The target is an N-terminal phage integrase SAM-like domain-containing protein from Streptomyces, possibly just one domain of it. The site was a largely helical surface with adjoining loops, mixing hydrophobic and acidic side chains, and the binder was an antibody Fv.

Target sequence: MRAGVDDGTYVNPKAGAIRVSELVTLWLDGQTFDNRRTYQRHEQRIRLHVVPTPLGKMRVKDVSASALRDWLRGQRELLEDSTLRLVFNNLQSAFDLAVDDELIRKNPCHLRAV

Starting Fv: VH: QVQLQQSGADLVRPGASVKLSCTASGFTSPNGAMHWVKQRPEQGLEWIGRIILGKGTTKYAPKFQDKATLTADTSSNTAYLQLSSLTSEDTAVYYCGRGSLKISWGQGTTLTVSS VL: DIVMTQSQKLMSTSVGDRVSITCKASQIINLRFAWYQQKPGQSPKPLIYLNSARATGVPDRFTGSGSGTDFTLTINNVQSDDLADYFCLQYQNGLITFGAGTKLELK

Predicted complex (target, then binder):
């Protein structure tokens, strides 16, 4: 693949260079919450279950279906299914934001292998 | 690809009101902040405010609190900037912008207030 | 409000030079910082966002650096097409504030 060319749009090599942990934190800061307790609950889930993980340390542009499956497998050993679903929904929303703002072309959470 | 299309140039008299529009397309998320910015000739850029398209909630710069009214039609993904009690100070190019990680801007709408 | 200060209003340069334009924020900025370019009669064009990410189509001779309160736009190998006004801005917490701009011109 030639530098600066990809699968149908140009994505600057530094686009999406921010970490997954940074993306979800920026996404959270942009959400409107009815009260402080709701914000703290979302912040806690992100801080405990995304930020310290290998996934959280990856660059947004490098996230693949396999990276998400590995993260899901690891977190399933720690979390009830309903809680894991909520954290995954937050990740999905954060990656949707990244697509809308043109940091990445496709949301990796929407890949069928996930 | 995301696109923002703004309404065309307008020429209005002092004392009137005007409503400028900005329509967003190509976004996957239904909710987003739409910002409005003013640029007068040979002046800097000034943030007017923003509206959250899905919720309709607004925030304004203090300077524009009594000048500008932001509204939206979420079914058409369109934001509106209404400017009231127009004076020559309101002659400017007005830009809309959307996004929180990277802001995409419209092409601008030139407003001329002239007697 | 977060005040964005560009202390250099006008900078003179020559084609081929390296130029650094600075911007200082009155408070810490967490990644939501950008550089814009504006040529006469044109809309502002994004160059850099999230501190250092180049916007689509921006040449790699434009680089953004810095974090917190101190930010720098560096233009390597200045071309005549780079002669423009350059603005910094912050866009965190649903607010935008702009620097006053730095005009880049030929000597």
């Amino acid at each position: 693949m030639r530098a600066g060319v990809d699968d149908g749009t140009y994505v600057n090599p530094k686009a999406g260079a921010i970490r997954v942990s940074e993306l979800v934190t920026l996404w959270l800061d942009g959400q409107t919450f009815d009260n402080r307790r709701t914000y703290q609950r979302h912040e806690q889930r992100i801080r405990l279950h995304v930020v310290p993980t290998p996934l959280g340390k990856m660059r947004v542009k490098d996230v693949s279906a396999s990276a998400l499956r590995d993260w899901l497998r690891g977190q399933r050993e720690l979390l009830e299914d309903s809680t894991l679903r909520l954290v995954f929904n937050n990740l999905q929303s954060a990656f949707d934001l990244a697509v809308d703002d043109e940091l990445i072309r496709k949301n990796p959470c929407h890949l069928r292998a996930v | 690809q995301v696109q923002l299309q703004q309404s065309g140039a307008d020429l209005v008299r002092p004392g009137a009101s005007v409503k400028l529009s900005c329509t967003a397309s190509g976004f996957t998320s239904p909710n987003g902040a739409m910002h409005w910015v003013k640029q007068r000739p040979e002046q800097g850029l000034e943030w007017i405010g923003r509206i959250i398209l899905g919720k309709g909630t607004t925030k304004y710069a203090p300077k524009f609190q009594d000048k500008a009214t932001l509204t939206a039609d979420t079914s058409s993904n369109t934001a509106y900037l209404q400017l009231s009690s127009l004076t020559s100070e309101d002659t400017a190019v007005y830009y809309c912008g959307r996004g929180s990680l990277k802001i995409s801007w419209g092409q601008g709408t030139t407003l001329t207030v002239s007697s | 409000d977060i005040v964005m200060t560009q202390s250099q209003k006008l900078m003179s340069t020559s084609v081929g030079d390296r130029v650094s334009i600075t911007c200082k924020a009155s408070q810490i900025i967490n990644l939501r910082f950008a550089w814009y370019q504006q040529k006469p009669g044109q809309s502002p064009k994004p160059l850099i966002y999230l501190n250092s990410a180049r916007a689509t189509g921006v040449p790699d001779r434009f680089t953004g650096s810095g974090s917190g309160t101190d930010f720098t736009l560096t233009i390597n190998n200045v071309q005549s097409d780079d002669l423009a006004d350059y603005f910094c801005l912050q866009y965190q917490n649903g607010l935008i504030t702009f620097g006053a701009g730095t005009k880049l011109e030929l000597k």

Residues are numbered sequentially along each chain, not by an antibody scheme. Nothing here was measured: the structures are predictions, and every binding outcome was inferred from them.

Trial 1 made heavy-chain Gly32Ile in CDR-H1, where the glycine had no lasting contact with the target. The mutation was expected to enhance affinity and became the current lead. Isoleucine made no lasting contact either, so the interface did not explain the gain, though replacing a flexible glycine may have steadied the loop.

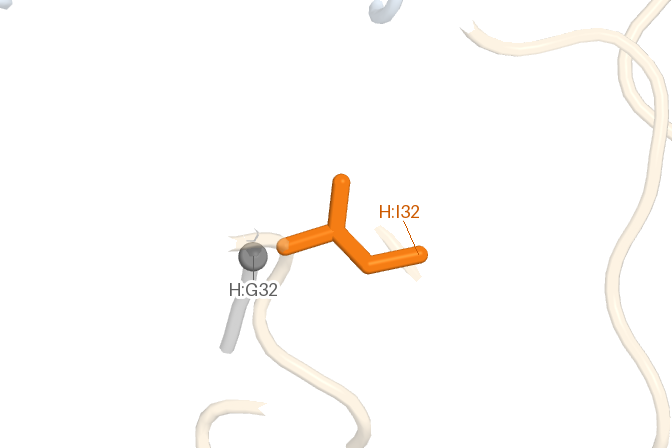
Heavy-chain Gly32Ile, with the old side chain gray and the new one orange; target residues are blue in close-ups, but none is near enough to appear here. Dashes in these pictures mark polar contacts in a single prediction; only those that persist from model to model count as bonds in the text.

Trial 2 combined heavy-chain Ala33Tyr/Ser100Phe with light-chain Gln92Lys. Of the old residues only Ser100, in CDR-H3, engaged the target, touching Leu97 and hydrogen-bonding through its backbone to Asp101. This set was expected to enhance affinity and was carried forward. The Fv repositioned, and Phe100 kept the backbone bond while covering target Leu26, Trp27 and Leu97. Tyr33 lay against target Leu97 and hydrogen-bonded to Gln31 and the Gly30 backbone, while Lys92 only grazed Asp29. Burying the hydrophobic patch plausibly helped, although no mutation was isolated.

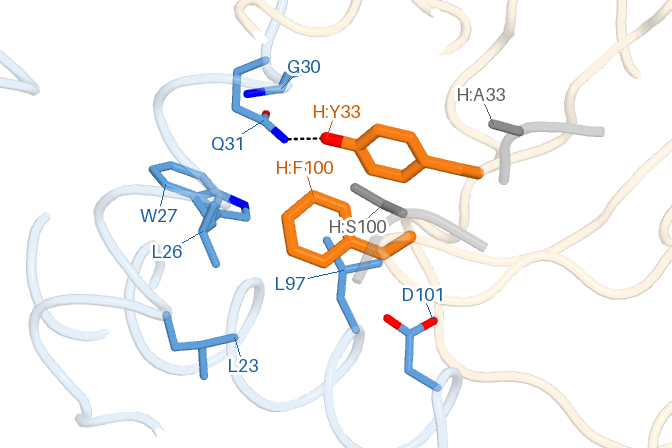
Heavy-chain Ser100Phe/Ala33Tyr near target Leu26, Trp27, Gly30, Gln31 and Leu97.

Trial 3 paired heavy-chain Arg98Glu with light-chain Leu31Phe/Gly94Ile. Arg98 had formed a salt bridge with target Asp100, Leu31 had touched Glu22, and Gly94 had skimmed Asp29 and Gly30. The combination was expected to reduce affinity sharply. Phe31 added target Leu26 and Ile94 met Gly30, but Glu98 put a negative charge beside Asp100. Turning attraction into repulsion was the likeliest cause.

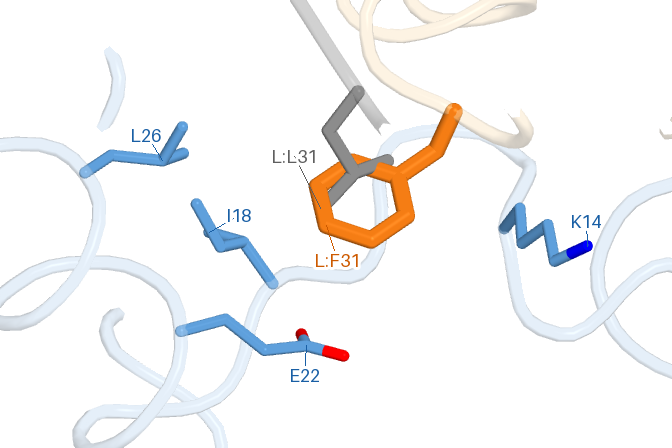
Light-chain Leu31Phe beside target Lys14, Ile18, Glu22 and Leu26.

Trial 4 tested heavy-chain Tyr33Ile alone, replacing the ring that touched target Leu97 and bonded to Gly30 and Gln31. Affinity was expected to stay about the same, and the current lead stood. Ile33 kept only the Leu97 contact, suggesting that the tyrosine's hydrogen bonds were dispensable in this setting.

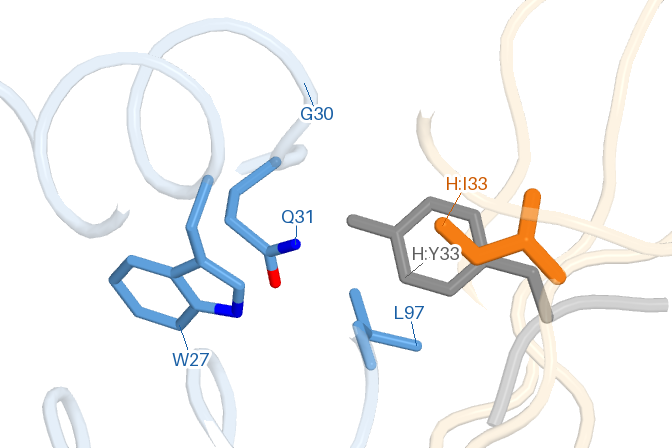
Heavy-chain Tyr33Ile with target Trp27, Gly30, Gln31 and Leu97.

Trial 5 brought heavy-chain Phe100Asp and light-chain Ala53Arg/Gly94Thr. Phe100 had covered the hydrophobic patch, Ala53 had rested on target Lys14 and Ala15, and Gly94 had lain near Asp29. These mutations were expected to reduce affinity. The binding orientation changed, Arg53 moved to target Ala17 and Ile18, Thr94 made no lasting contact, and Asp100 lost target Leu26 and Trp27. A carboxylate was probably a poor fit for an oily surface bordered by acids.

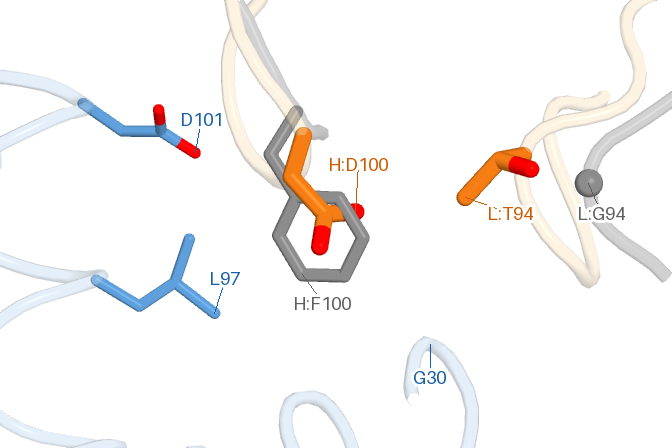
Heavy-chain Phe100Asp and light-chain Gly94Thr near target Gly30, Leu97 and Asp101, with the old binder superimposed on the new pose.

Trial 6 was heavy-chain Ser29Gly/Tyr33His/Lys102Gly. Besides the Tyr33 contacts, Ser29 had touched target Asp96, and Lys102 had bonded to Asp101 and formed a salt bridge with Glu102. A large reduction in affinity was expected. The Fv shifted, both glycines disengaged, and His33 retained only target Leu97. Since trial 4 had tolerated a similar loss at position 33, removing the lysine looked more damaging, even though heavy-chain Arg98 took up a bridge to Glu102.

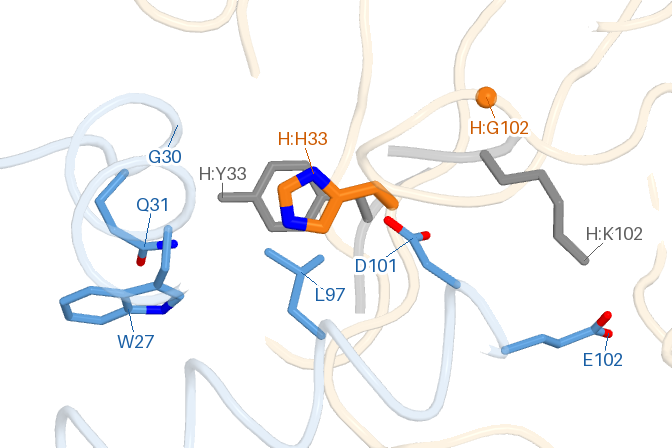
Heavy-chain Tyr33His/Lys102Gly with target Gly30, Gln31, Leu97, Asp101 and Glu102.

Trial 7 joined heavy-chain Arg50Tyr/Arg98His to light-chain Tyr49Arg. Arg50, in CDR-H2, had hydrogen-bonded to target Gly30 and Thr32, Arg98 had paired with Asp100, and the framework Tyr49 had leaned on Ala15 and Leu103. Together they were expected to reduce affinity greatly. Tyr50 preserved the hydrogen bonds, but His98 left the target, and Arg49 traded nonpolar contact for a bond to the target's Asp101 backbone. Either loss could have been responsible.

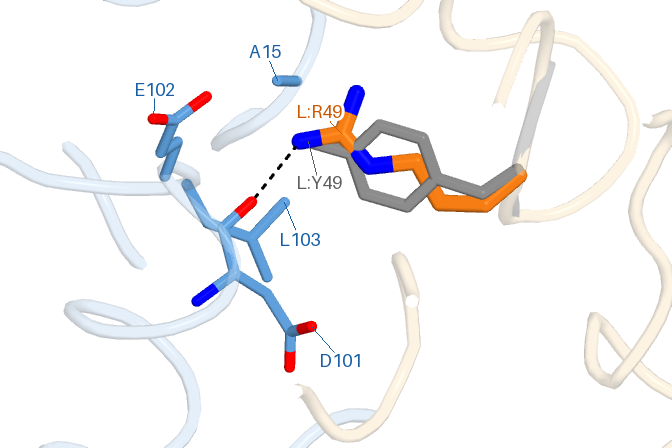
Light-chain Tyr49Arg near target Ala15, Asp101, Glu102 and Leu103, with the old binder overlaid on the new pose.

Trial 8 introduced heavy-chain Arg50Lys/Ile52Phe and light-chain Tyr91Ile. Arg50 had bonded to target Gly30 and Thr32, while Ile52 and Tyr91 had only brushed Gln31 and Asp29, respectively. Expected to enhance affinity, this design became the current lead. Lys50 kept just the Gly30 bond, Phe52 reached lightly toward target Ser93 and Leu97, and Ile91 stayed marginal. Elsewhere, heavy-chain Asn31 gained a hydrogen bond to target Asp96 and Arg98 settled against Asp100, so the benefit may have been indirect.

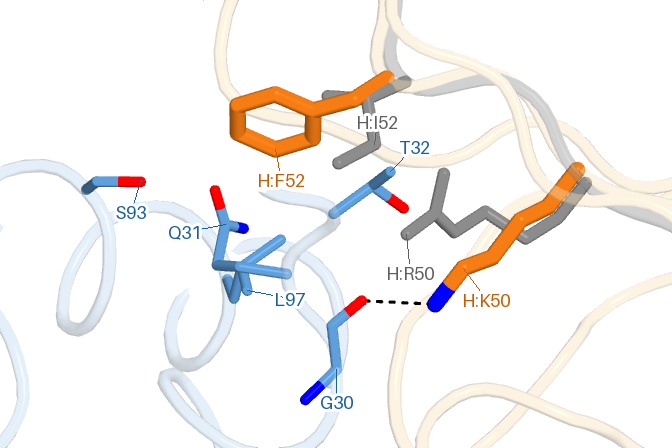
Heavy-chain Arg50Lys/Ile52Phe near target Gly30, Gln31, Thr32, Ser93 and Leu97.

Trial 9 combined heavy-chain Ile32Phe/Phe100Leu with light-chain Gly94Glu. Ile32 by now rested against target Asp100, Phe100 covered the patch, and Gly94 shared a backbone hydrogen bond with Asp29. Affinity was expected to fall steeply. Phe32 lost target Asp100, Leu100 fell short of Leu26, and Glu94 lost the backbone bond while bringing another acid near Asp29. Poorer fit and charge repulsion may both have contributed.

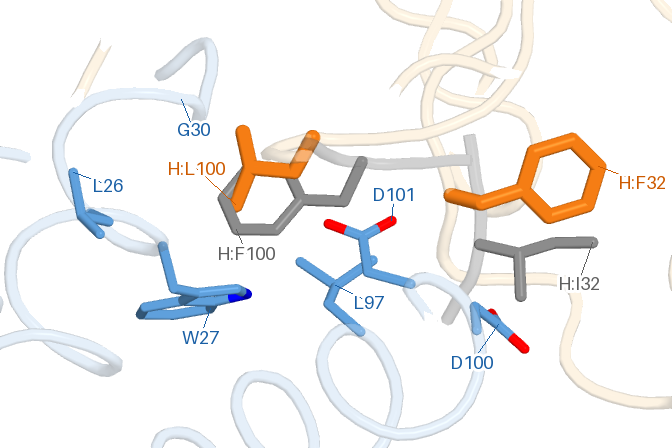
Heavy-chain Phe100Leu/Ile32Phe with target Leu26, Trp27, Leu97 and Asp100.

Trial 10 made heavy-chain Ser29Lys/Thr58Tyr and light-chain Ala53Leu. Ser29 had hydrogen-bonded to target Asp96, Thr58 had grazed Thr32, and Ala53 had touched Ala15. Little change in affinity was expected, and none was kept. Lys29 lost the bond, Tyr58 remained peripheral, and Leu53 spread over target Asn12, Lys14 and Ala15. These edge positions may be permissive, or the gain and loss may have cancelled.

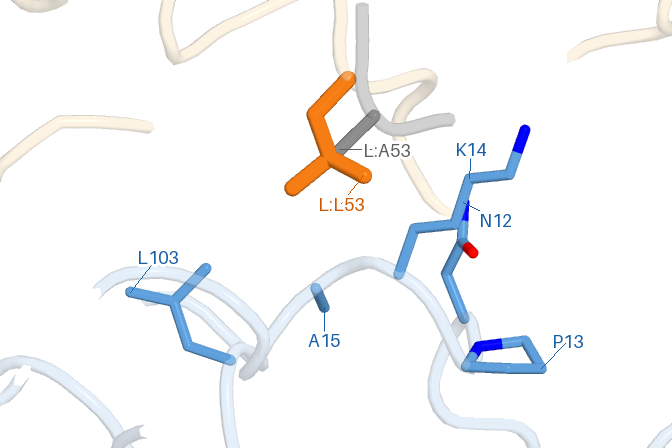
Light-chain Ala53Leu beside target Asn12, Lys14 and Ala15.

Trial 11 changed only the heavy-chain ring lying over target Leu26, Trp27 and Leu97, with Phe100Trp. It was expected to leave affinity essentially unchanged and was not adopted. Tryptophan retained those contacts and added target Leu23, suggesting that the patch had room for a larger ring but that phenylalanine was enough.

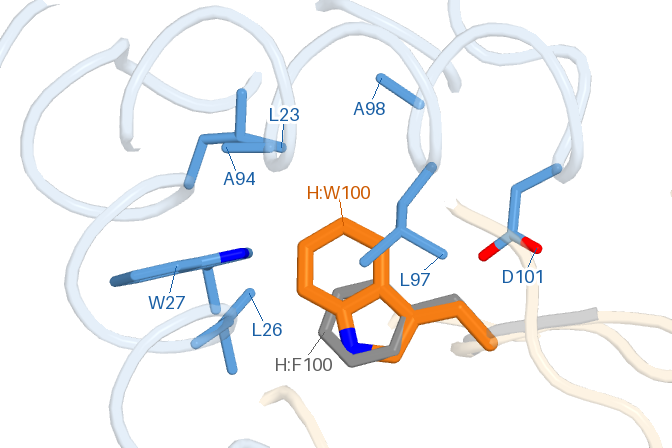
Heavy-chain Phe100Trp with target Leu23, Leu26, Trp27 and Leu97.

Trial 12 was heavy-chain Ile32Thr/Phe52Leu/Arg98Tyr. Ile32 and Arg98 had both engaged target Asp100, and Phe52 had skimmed Gln31, Ser93 and Leu97. The set was expected to reduce affinity. Leu52 lost contact, while Thr32 and Tyr98 each hydrogen-bonded to target Asp100. Neutral donors may have only partly replaced the salt bridge.

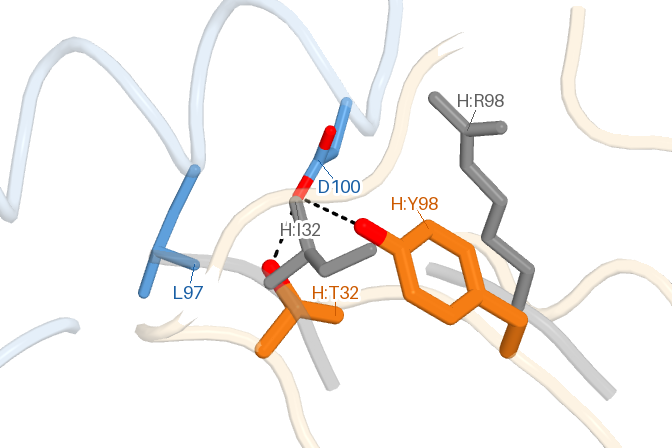
Heavy-chain Ile32Thr/Arg98Tyr near target Leu97 and Asp100.

Trial 13 paired heavy-chain Asn31Asp/Tyr33Leu with light-chain Asn93Val. Asn31 had contacted target Ser93 and bonded to Asp96, Tyr33 had spanned Gly30, Gln31 and Leu97, and Asn93 had bonded through its backbone to Asp29. This was expected to reduce affinity substantially. Asp31 and Leu33 both disengaged, Val93 merely touched target Asp29, and neighboring Gly94 lost its backbone bond too. Repulsion from target Asp96 probably contributed, and unlike the earlier isoleucine, Leu33 did not hold Leu97.

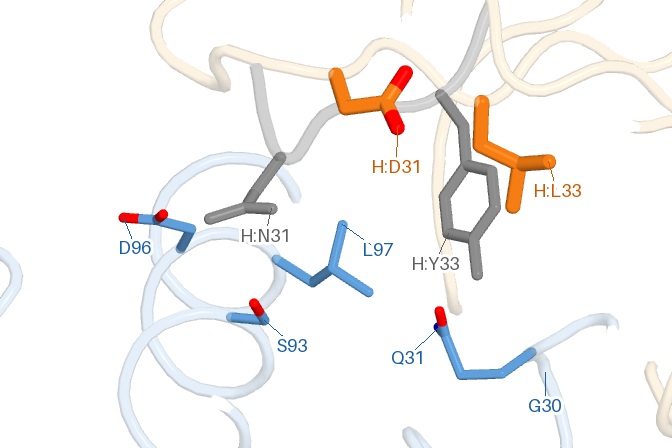
Heavy-chain Tyr33Leu/Asn31Asp with target Gly30, Gln31, Ser93, Asp96 and Leu97.

Trial 14 made heavy-chain Ser29Ala/Asn31Ser/Gly99Leu. Ser29 and Asn31 had hydrogen-bonded to target Asp96, and Gly99 had sat close to Asp100 and Asp101. A reduction in affinity was expected. The Fv moved, with Ala29 touching target Asp96 and Leu97 and bonding through its backbone to Asp100. Ser31 only grazed Leu97, and Leu99 found no partner. Losing the Asp96 bonds or crowding CDR-H3 could explain the result.

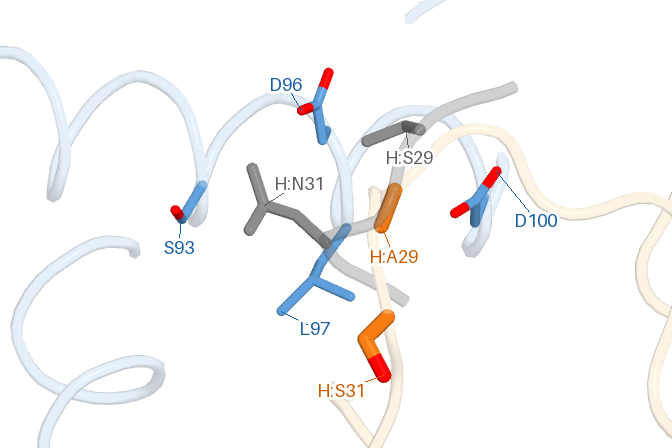
Heavy-chain Ser29Ala/Asn31Ser near target Ser93, Asp96, Leu97 and Asp100.

Trial 15 combined heavy-chain Phe100Glu/Leu101Ala with light-chain Thr56Ile. Phe100 had covered the patch, it and Leu101 had made backbone bonds to target Asp101, and Thr56 had brushed Glu102. The mutations were expected to reduce affinity severely. The backbone bonds survived and Ile56 remained marginal, but Glu100 lost target Leu26 and Trp27. As in trial 5, an acid probably suited this spot badly.

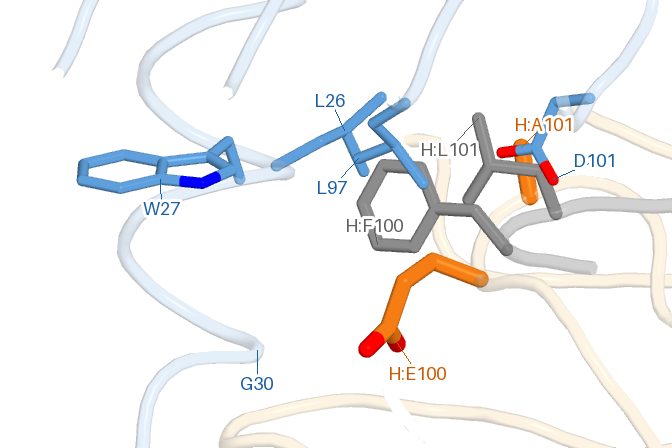
Heavy-chain Phe100Glu/Leu101Ala with target Leu26, Trp27, Leu97 and Asp101.

Trial 16 tested light-chain Leu50Met in CDR-L2, where leucine had rested against target Ile18. Affinity was expected to hold roughly level, so the current lead stayed. Methionine also reached target Ala15 and Leu103, but the wider contact brought no evident benefit, perhaps because of its greater flexibility.

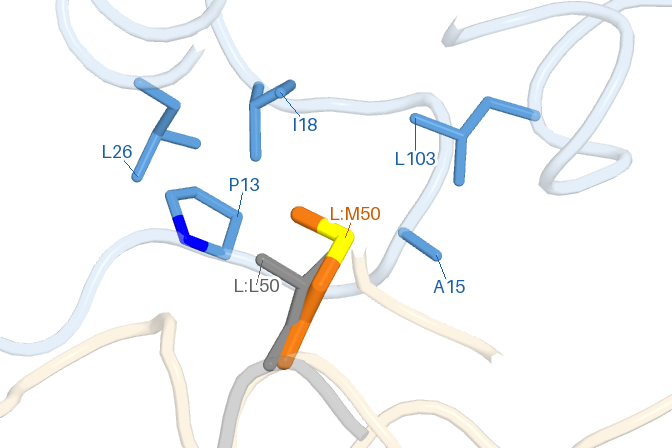
Light-chain Leu50Met near target Ala15, Ile18 and Leu103.

The best design overall came from trial 8, carrying heavy-chain Gly32Ile/Ala33Tyr/Arg50Lys/Ile52Phe/Ser100Phe and light-chain Tyr91Ile/Gln92Lys. Its interface was confidently modelled, and it was expected to enhance affinity greatly over the start.

Final Fv: VH: QVQLQQSGADLVRPGASVKLSCTASGFTSPNIYMHWVKQRPEQGLEWIGKIFLGKGTTKYAPKFQDKATLTADTSSNTAYLQLSSLTSEDTAVYYCGRGFLKISWGQGTTLTVSS VL: DIVMTQSQKLMSTSVGDRVSITCKASQIINLRFAWYQQKPGQSPKPLIYLNSARATGVPDRFTGSGSGTDFTLTINNVQSDDLADYFCLQIKNGLITFGAGTKLELK

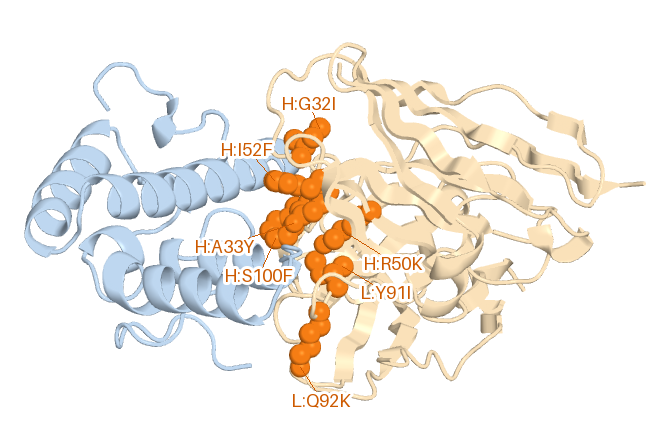
The whole final complex, with the target pale blue, the binder pale orange and side chains that differ from the start shown as orange spheres.

For this target, the predictions favor hydrophobic cover in the middle and positive or hydrogen-bonding groups around the acidic rim. On the heavy chain, that means Phe or Trp at 100 over target Leu26, Trp27 and Leu97, Tyr or Ile at 33 against Leu97, and Ile at 32. It also means Arg98 facing target Asp100, Lys102 facing Glu102, Asn31 bonding to Asp96, and the CDR-H3 backbone gripping Asp101. On the light chain, they favor retaining Tyr49 against target Leu103, Leu or Met at 50 against Ile18, and the backbone bonds from Asn93 and Gly94 to Asp29.

The predictions argue against removing those salt bridges, shrinking the ring at heavy-chain 100, or placing acids at heavy-chain 31, 98 or 100 or light-chain 94, although these warnings all rest on combined mutations. Extra contact alone did not reliably improve predicted affinity.